Antibody recognition of a cytochrome b5 heme-binding domain

A threonine near the N-terminus of the target, a cytochrome b5 heme-binding domain-containing protein from Bacillota, offered both its backbone and its hydroxyl group as hydrogen-bonding partners to the starting antibody Fv.

Target sequence: MRLNMAQTFTKEELKQYDGQDGRKAYVAIDGTVYDLTDVPAWQGGKHHGQMAGNDLSEVIKKAPHQKSVLAKLPVVGTLTD

Starting Fv: VH: QVQLQESGPGLVKPSETLSLTCTVSGFSVGSKALHWVRQAPGKGLEWLGVIISAGNTAYNTPFTSRLTISVDTSKNQFSLKLSSVTAADTAVYYCARLGSSGTTHWGQGTLVTVSS VL: EIVLTQSPDFQSVTPKEKVTITCRASQSVNSKLHWYQQKPDQSPKLLIKHASTLESGIPSRFSGSGSGTDFTLTINSLEAEDAATYYCQQHLYVPFTFGQGTKLEIK

The predicted pose of the binder on its target:
């Protein structure tokens, strides 16, 4: 069950959710913003050279298994840019 | 230059489906969230819904059972279908890009009248 | 749903006077609030974005202020061309919502 799909983000606002210094970690994929704060592989906001707080839509095309895993995470809103 | 333009029939009979198309230029329909807003004659603005990507839509609560928003990337268009219309659906319909960080872009609007 | 309530609904105003229009949100919208001007038979025209940022091409007599739940649009020296209906719109949460509108007329 998705909670609060309605919240909007800009790319600049998204950058604030970088998973560093106790901040939440969010990523955007195809306009949807996911919360990966509690994903152990993304602790500290980094995973295999990728950083939370970014639109990973293009990067994730090269890693379809990662896209399917990330798509199961909680949705926190949309990237309206 | 970002431009949006609504098109479709100006007259729709009660109980039928209102169908409108927004043709977009200056950006790809798949790259930005795109909205429909309407305004009944002499009334205020009413947000109808948004399409963020194909299969990812949100609709205003009164319209969840009647409204469909979809995209056609090959024509750089997105569309609105509103089923089971009544006279209360008579309005000017706007397509719009309502970006949070930048400016907003609105079509010129198209009047749709629901009448027998 | 976030309800935006504008005040006043209508105001008849003398040219060169200062006009203040308010918008109150039923819950915080942070600074994600736009102000629009709409003239008859026209699309809404963006005046102020993000509560206080003047849109490019809009005269400096327009300004916006506020955050959270209470917002103000100010026209410092009203001109005849400013006769229009004004709307606030929140863009923090979908569904986006608009205030009911404030109609300004010139005396």
């Amino acid at each position: 069950m998705r909670l609060n799909m309605a919240q909007t983000f800009t790319k600049e606002e998204l950058k604030q959710y970088d998973g560093q210094d106790g901040r939440k970690a969010y990523v955007a994929i195809d306009g949807t913003v996911y919360d990966l704060t509690d994903v152990p592989a993304w602790q500290g906001g980094k995973h295999h050279g990728q950083m939370a707080g970014n639109d990973l839509s293009e990067v994730i095309k090269k890693a379809p298994h990662q896209k399917s895993v990330l798509a199961k995470l909680p949705v926190v809103g949309t990237l309206t840019d | 230059q970002v431009q949006l333009q609504e098109s479709g029939p100006g007259l729709v009979k009660p109980s039928e489906t209102l169908s409108l198309t927004c043709t977009v230029s200056g950006f790809s329909v798949g790259s930005k969230a795109l909205h429909w807003v309407r305004q009944a004659p002499g009334k205020g603005l009413e947000w109808l819904g948004v399409i963020i990507s194909a299969g990812n839509t949100a609709y205003n609560t009164p319209f969840t059972s009647r409204l469909t928003i979809s995209v056609d990337t090959s024509k750089n268009q997105f569309s609105l279908k509103l089923s089971s219309v009544t006279a209360a659906d008579t309005a000017v319909y706007y397509c719009a890009r309502l970006g949070s960080s930048g400016t907003t872009h609105w079509g010129q609007g198209t009047l749709v009248t629901v009448s027998s | 749903e976030i309800v935006l309530t504008q005040s006043p609904d209508f105001q008849s105003v003398t040219p060169k006077e200062k006009v203040t229009i308010t918008c109150r949100a039923s819950q915080s919208v942070n600074s994600k609030l736009h102000w629009y001007q709409q003239k008859p038979d026209q699309s809404p025209k963006l005046l102020i974005k993000h509560a206080s940022t003047l849109e490019s091409g809009i005269p400096s007599r327009f300004s916006g202020s506020g955050s959270g739940t209470d917002f103000t649009l100010t026209i410092n020296s009203l001109e005849a061309e400013d006769a229009a209906t004004y709307y606030c719109q929140q863009h923090l949460y979908v569904p986006f919502t608009f205030g009911q509108g404030t109609k300004l007329e010139i005396k």

All structures and outcomes described here were predicted computationally, and none was tested by experiment. Heavy- and light-chain residues carry the prefixes H: and L:, target residues carry none, and numbering is sequential along each chain.

The threonine, Thr8, formed hydrogen bonds with L:Lys32 and the backbones of L:His91 and L:Leu92, and lay against L:Phe96. Nearby, L:Lys32 made a salt bridge with Glu13, L:Tyr93 rested on Gln7, and L:Val94 paired backbones with Ala6. H:Ile52 met Gly31 and Thr78, and H:Ser101 met Thr10. Each variant was made from the best design so far, called the template.

1. H:Ser101Asp + L:Tyr93Leu decreased predicted affinity. The serine had contacted Thr10 and the tyrosine Gln7, but the variant could not be placed reliably on the target. Either the added charge or the missing ring may have been responsible.

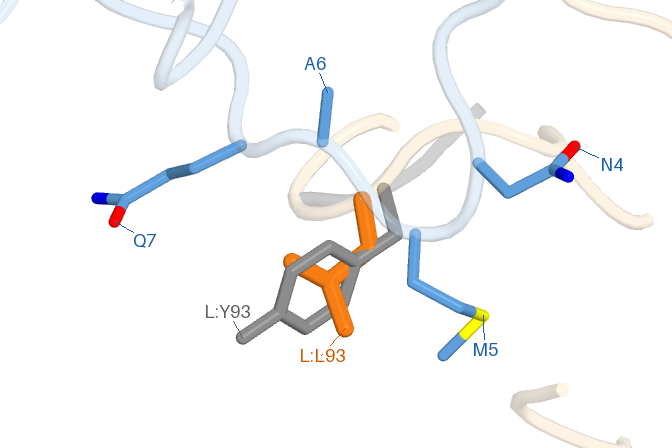
L:Tyr93Leu beside Asn4, Met5, Ala6 and Gln7, with the old side chain gray, the new one orange and target residues blue. Only one of the repeated predictions is pictured each time, with dashes for its possible hydrogen bonds; the text goes by what most predictions agree on, which may be fewer bonds.

2. With H:Ser53Ala + H:Ser100Glu, predicted affinity stayed about level. The alanine, like the serine, only grazed the Asp30 loop. The longer glutamate lay against Thr80, which H:Ser100 had merely brushed, but the pair brought no net benefit.

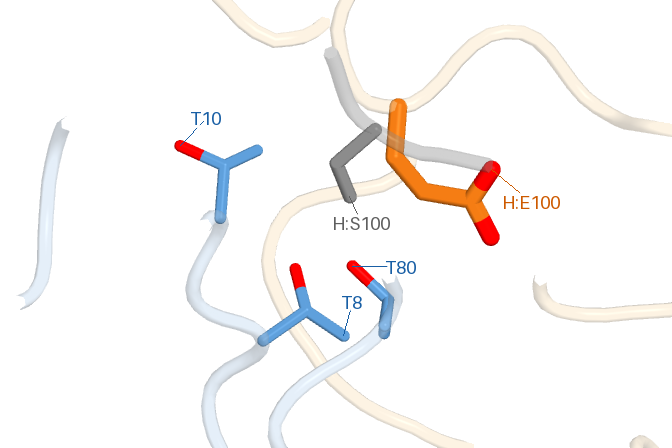
H:Ser100Glu with Thr8, Thr10 and Thr80.

3. Predicted affinity decreased with L:Tyr93Lys alone. A flexible, charged chain replaced the ring that had covered Gln7, and no dependable binding geometry emerged. The loop in this form probably benefited from a broad, flat side chain here.

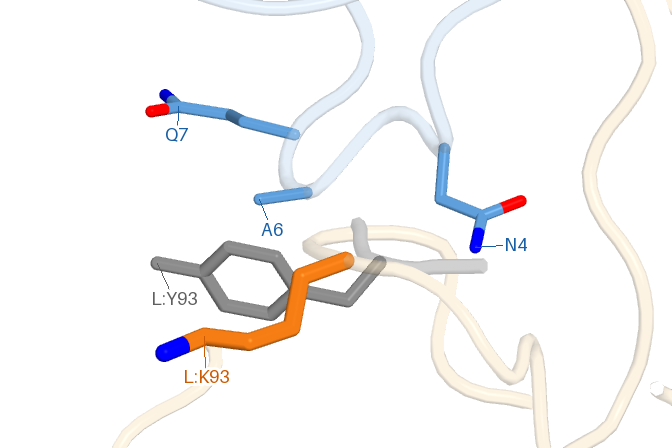
L:Tyr93Lys near Asn4, Ala6 and Gln7.

4. H:Gly99Leu + L:Phe96Ser left predicted affinity essentially unchanged. The leucine remained at the fringe of Thr80 and Asp81 despite its added bulk. Contacts from L:Phe96 to Thr8 and from H:Ser101 to Thr10 both disappeared, suggesting that neither was essential.

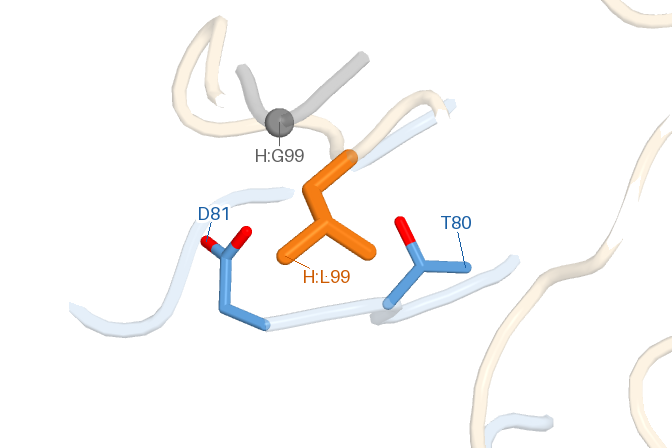
H:Gly99Leu beside Thr80 and Asp81.

5. H:Asn56Ser + L:Tyr93Trp made little difference to predicted affinity. The serine gave up a marginal contact with Thr32, while tryptophan extended over Met5 and Ala6 as well as Gln7. A larger ring appeared acceptable, without an evident advantage.

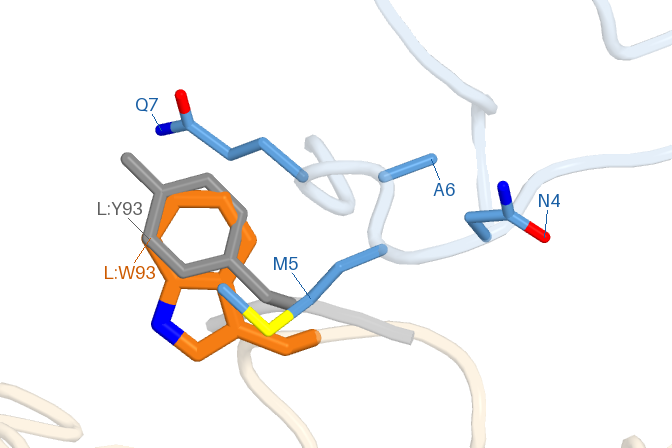
L:Tyr93Trp alongside Asn4, Met5, Ala6 and Gln7.

6. L:Leu92Asn increased predicted affinity, and this variant became the template. The position kept its backbone pairing with Thr8 but lost a hydrogen bond to that residue's hydroxyl, so its own contacts did not explain the gain. A small polar amide may have suited the surroundings better than leucine.

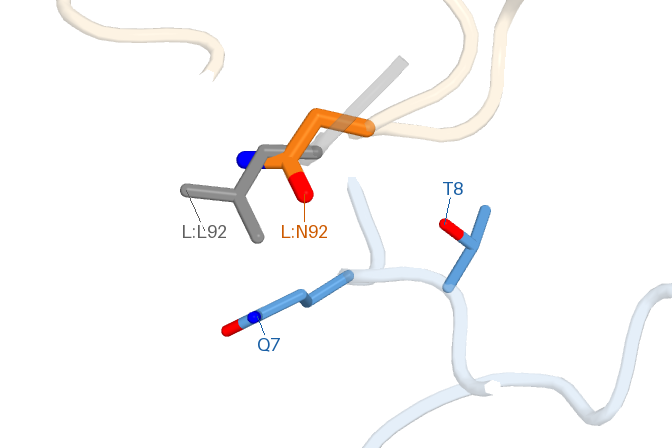
L:Leu92Asn with Gln7 and Thr8.

7. For H:Ser101Ile + L:Asn92Arg, predicted affinity decreased. Arginine preserved the backbone pairing with Thr8, and the light-chain backbone gained bonds to Thr8 and Met5. Isoleucine still met Thr10 but could not reproduce the hydrogen bond that H:Ser101 made to Asp81 in this template, one possible source of the decline.

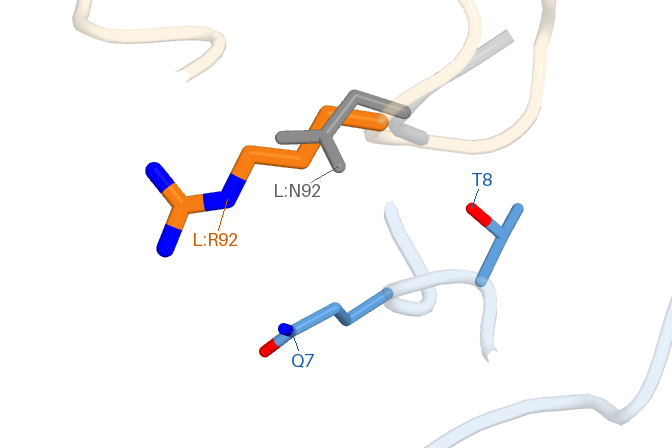
L:Asn92Arg beside Gln7 and Thr8.

8. Predicted affinity held roughly steady with H:Ile52Val + L:Tyr93Phe. The shorter valine loosened contact with Gly31 and Thr78, and phenylalanine kept Gln7 but lost the template's contact with Met5. A backbone bond formed between H:Ala33 and Asp81 while the bond from H:Ser100 to Thr80 lapsed. The tyrosine hydroxyl seemed dispensable.

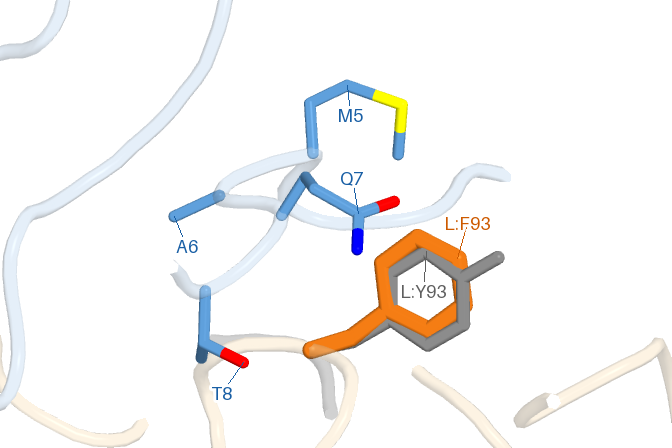
L:Tyr93Phe with Met5, Ala6, Gln7 and Thr8.

9. H:Ser101Arg + L:Lys32Arg decreased predicted affinity sharply. The lysine had linked Thr8 and Glu13, and the serine Thr10 and Asp81, whereas the variant's placement was uncertain. Although the charge at L:32 was conserved, a bulky guanidinium group may have fitted poorly at either site.

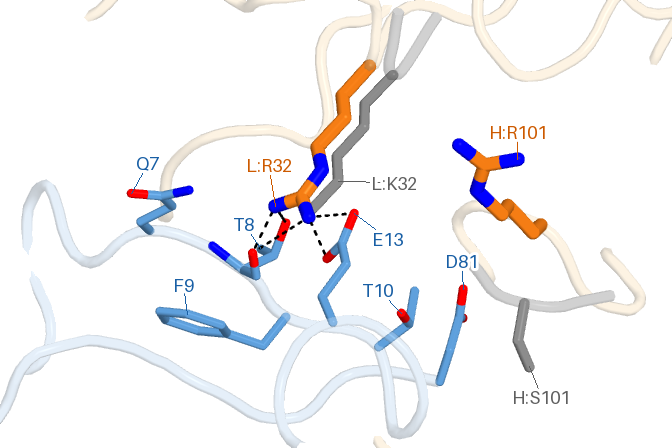
L:Lys32Arg and H:Ser101Arg with Gln7, Thr8, Phe9, Thr10, Glu13 and Asp81.

10. After H:Ser31Asn + H:Ser53Tyr, predicted affinity was much the same. H:31 stayed in only faint contact with Asp81, and tyrosine exchanged the serine's hydrogen bond to the Asp30 backbone for packing against Asp30 and Gly31. Elsewhere, new backbone bonds to Asp81 and Met5 may have offset a lost bond to Thr80.

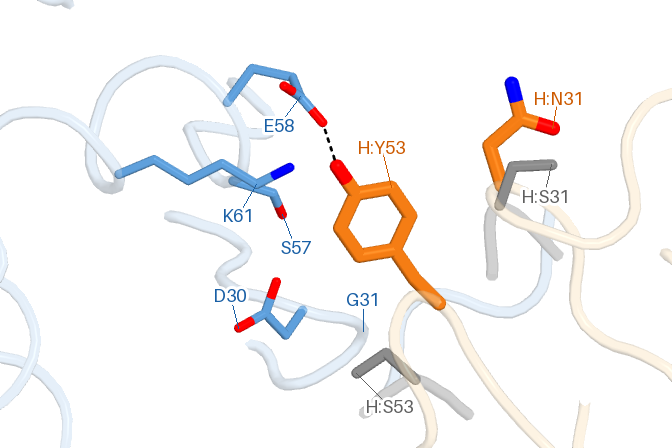
H:Ser53Tyr and H:Ser31Asn with Asp30, Gly31, Ser57, Glu58 and Lys61.

11. L:Lys32His + L:His91Gln caused a large decrease in predicted affinity. Both original residues had bonded to Thr8, and no trustworthy complex was obtained without them. Histidine, shorter than lysine and mostly neutral, would probably sustain the Glu13 salt bridge poorly, although the glutamine may also have contributed.

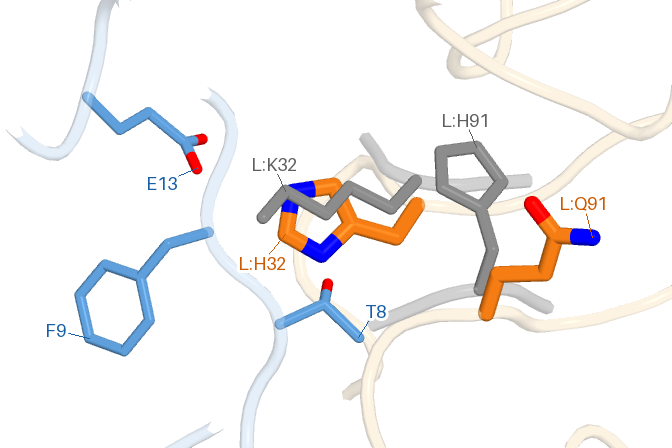
L:Lys32His and L:His91Gln, overlaid on the template's pose, with Thr8, Phe9 and Glu13.

12. With L:Tyr93Gln alone, predicted affinity decreased steeply. The tyrosine had spanned Met5 and Gln7, while the glutamine variant had no well-defined position on the target. This again suggested that the loop, as it then stood, relied on an aromatic ring.

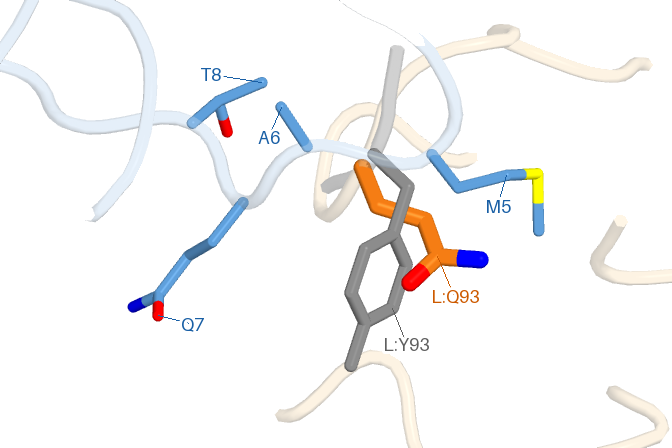
L:Tyr93Gln beside Met5, Ala6, Gln7 and Thr8.

13. Predicted affinity increased with H:Ile52Leu + H:Ser100Thr, and both edits entered the template. Leucine lay against Thr78 and Thr80, where isoleucine had met Gly31 and Thr78. Threonine retained the hydrogen bond to Thr80 and added side-chain and backbone bonds to Asp81. Either edit could have improved the fit to the target's C-terminus.

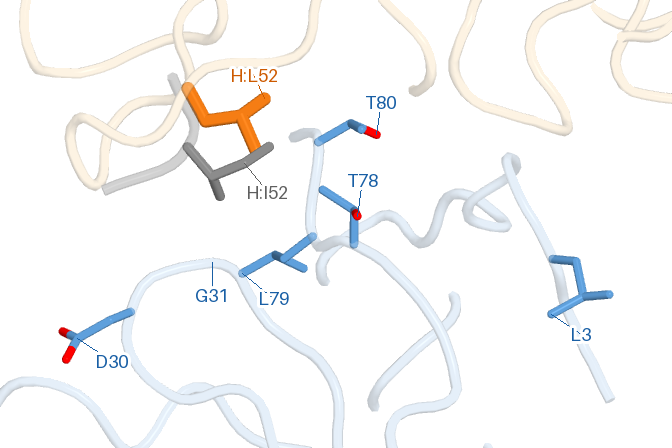
H:Ile52Leu among Leu3, Asp30, Gly31, Thr78, Leu79 and Thr80.

14. L:Tyr93Gln + L:Pro95Leu increased predicted affinity greatly, and the pair was carried forward. Glutamine kept only Met5 of the tyrosine's contacts with Met5, Ala6 and Gln7. Proline had only skirted Asn4, but leucine packed against it and paired with its backbone, plausibly because removing proline frees a backbone NH and relaxes the loop. The Fv shifted, bringing H:Leu52 onto Leu3 and H:Ser53 onto Asp30, while H:Thr100 lost its bonds to Asp81 and H:Ser101 left Thr10. Since glutamine alone had fared badly in variant 12, the leucine was the likelier cause, but it was never tried separately and the template had changed in between.

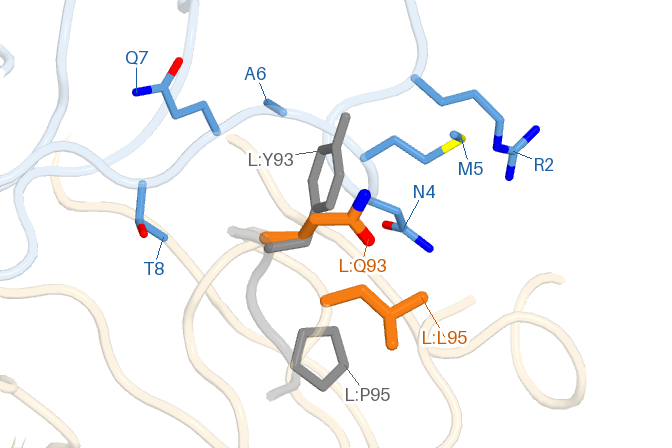
L:Tyr93Gln and L:Pro95Leu with Arg2 and the segment from Asn4 to Thr8.

15. The reversion H:Leu52Ile decreased predicted affinity markedly. Leucine had bridged Leu3 and Thr78, whereas isoleucine returned to Gly31 and Thr78. The adjacent H:Ser53 lost its hold on Asp30 and Thr32, and new contacts from H:Asn56 to Thr32 and L:Val94 to Thr78 did not compensate. Because the two side chains are isomers, the position of the branch probably mattered.

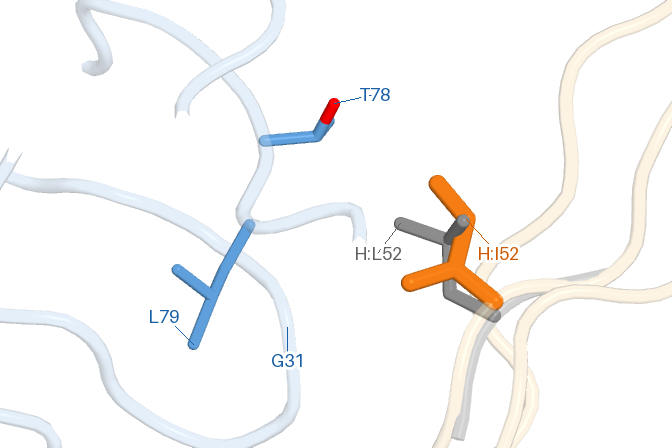
H:Leu52Ile with Gly31, Thr78 and Leu79, the template overlaid on the variant's pose.

16. H:Thr57Val + H:Ser101Asn led to a decrease in predicted affinity. Valine, like threonine, scarcely reached Leu3. Asparagine made fuller contact with Asp81 than serine had, but L:His91 lost a hydrogen bond to Thr80, perhaps because the target's tail was disturbed.

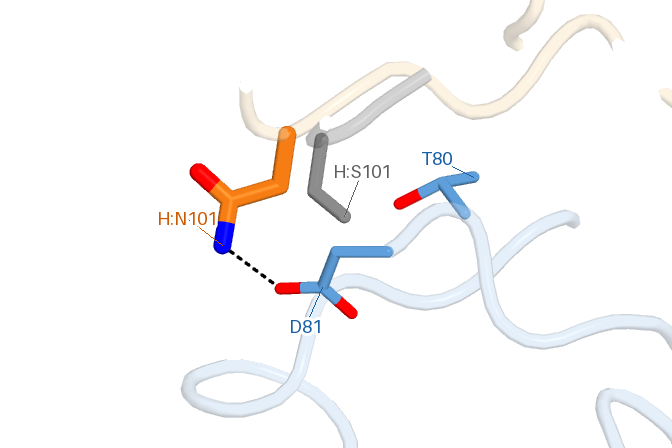
H:Ser101Asn beside Thr80 and Asp81.

17. With H:Ala54Ser + H:Asn56Lys, predicted affinity increased, giving a new template. Serine preserved the contact with Tyr34. Lysine lay against Val75, which asparagine had only brushed, and the H:Ser53 backbone gained a bond to Thr32. No new salt bridge appeared, so any contribution from lysine may have come from its long aliphatic stem.

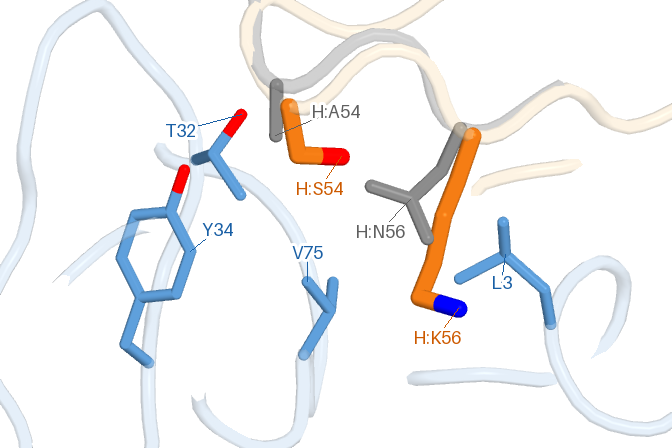
H:Ala54Ser and H:Asn56Lys with Leu3, Thr32, Tyr34 and Val75.

18. Predicted affinity decreased greatly with H:Ser53Tyr + H:Thr100Leu. Tyrosine traded the serine's hydrogen bonds with Ile29, Asp30 and Thr32 for a bond to Asp55 and contact with Leu79. Leucine kept Thr80 but turned from Leu79 and Asp81 toward Thr8 and Thr10. The Fv moved, gaining some contacts but losing its packing against Thr78, Tyr34 and Val75. The same tyrosine had been tolerated in variant 10, so any harm from it probably reflected the closer network that H:Ser53 had since acquired.

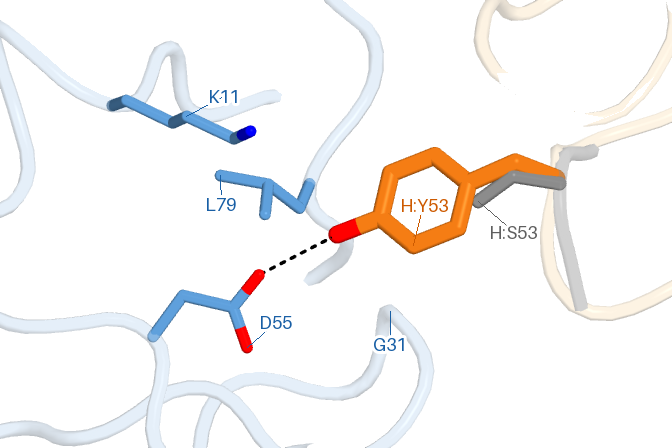
H:Ser53Tyr with Lys11, Gly31, Asp55 and Leu79, the template overlaid on the variant's pose.

The best design overall was variant 17, whose predicted affinity was far above that of the starting Fv. It carried H:Ile52Leu + H:Ala54Ser + H:Asn56Lys + H:Ser100Thr + L:Leu92Asn + L:Tyr93Gln + L:Pro95Leu, and its interface was modelled with confidence.

Final Fv: VH: QVQLQESGPGLVKPSETLSLTCTVSGFSVGSKALHWVRQAPGKGLEWLGVILSSGKTAYNTPFTSRLTISVDTSKNQFSLKLSSVTAADTAVYYCARLGTSGTTHWGQGTLVTVSS VL: EIVLTQSPDFQSVTPKEKVTITCRASQSVNSKLHWYQQKPDQSPKLLIKHASTLESGIPSRFSGSGSGTDFTLTINSLEAEDAATYYCQQHNQVLFTFGQGTKLEIK

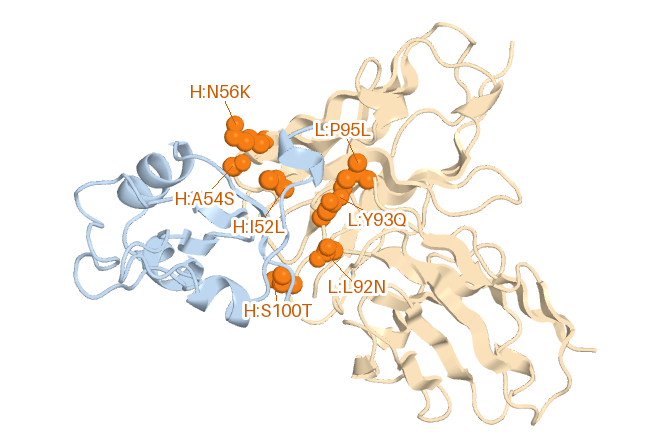
The whole final complex, with the target pale blue, the Fv pale orange and side chains that differ from the start as orange spheres.

Against this target, the predictions favored a light chain that followed the N-terminal segment backbone to backbone, pairing L:Asn92 with Thr8, L:Val94 with Ala6 and L:Leu95 with Asn4. The long, cationic L:Lys32 joined Thr8 to Glu13, and L:His91 linked Thr8 to Thr80. An aromatic residue was preferred at L:93 while proline occupied L:95, but glutamine served alongside L:Leu95.

In the heavy chain, the predictions favored leucine at H:52 between Leu3 and Thr78, and a small hydroxyl side chain at H:53 to bond with Ile29, Asp30 and Thr32. Paired edits also supported serine at H:54 against Tyr34, a long side chain at H:56 to reach Val75, and threonine at H:100 against the C-terminal tail. The clearest choices to avoid were isoleucine at H:52 in the shifted pose and a non-aromatic L:93 with proline at L:95. Replacing L:Lys32, enlarging H:Ser101, or adding bulk at both H:53 and H:100 also accompanied lower predicted affinity, though none of those edits was examined alone.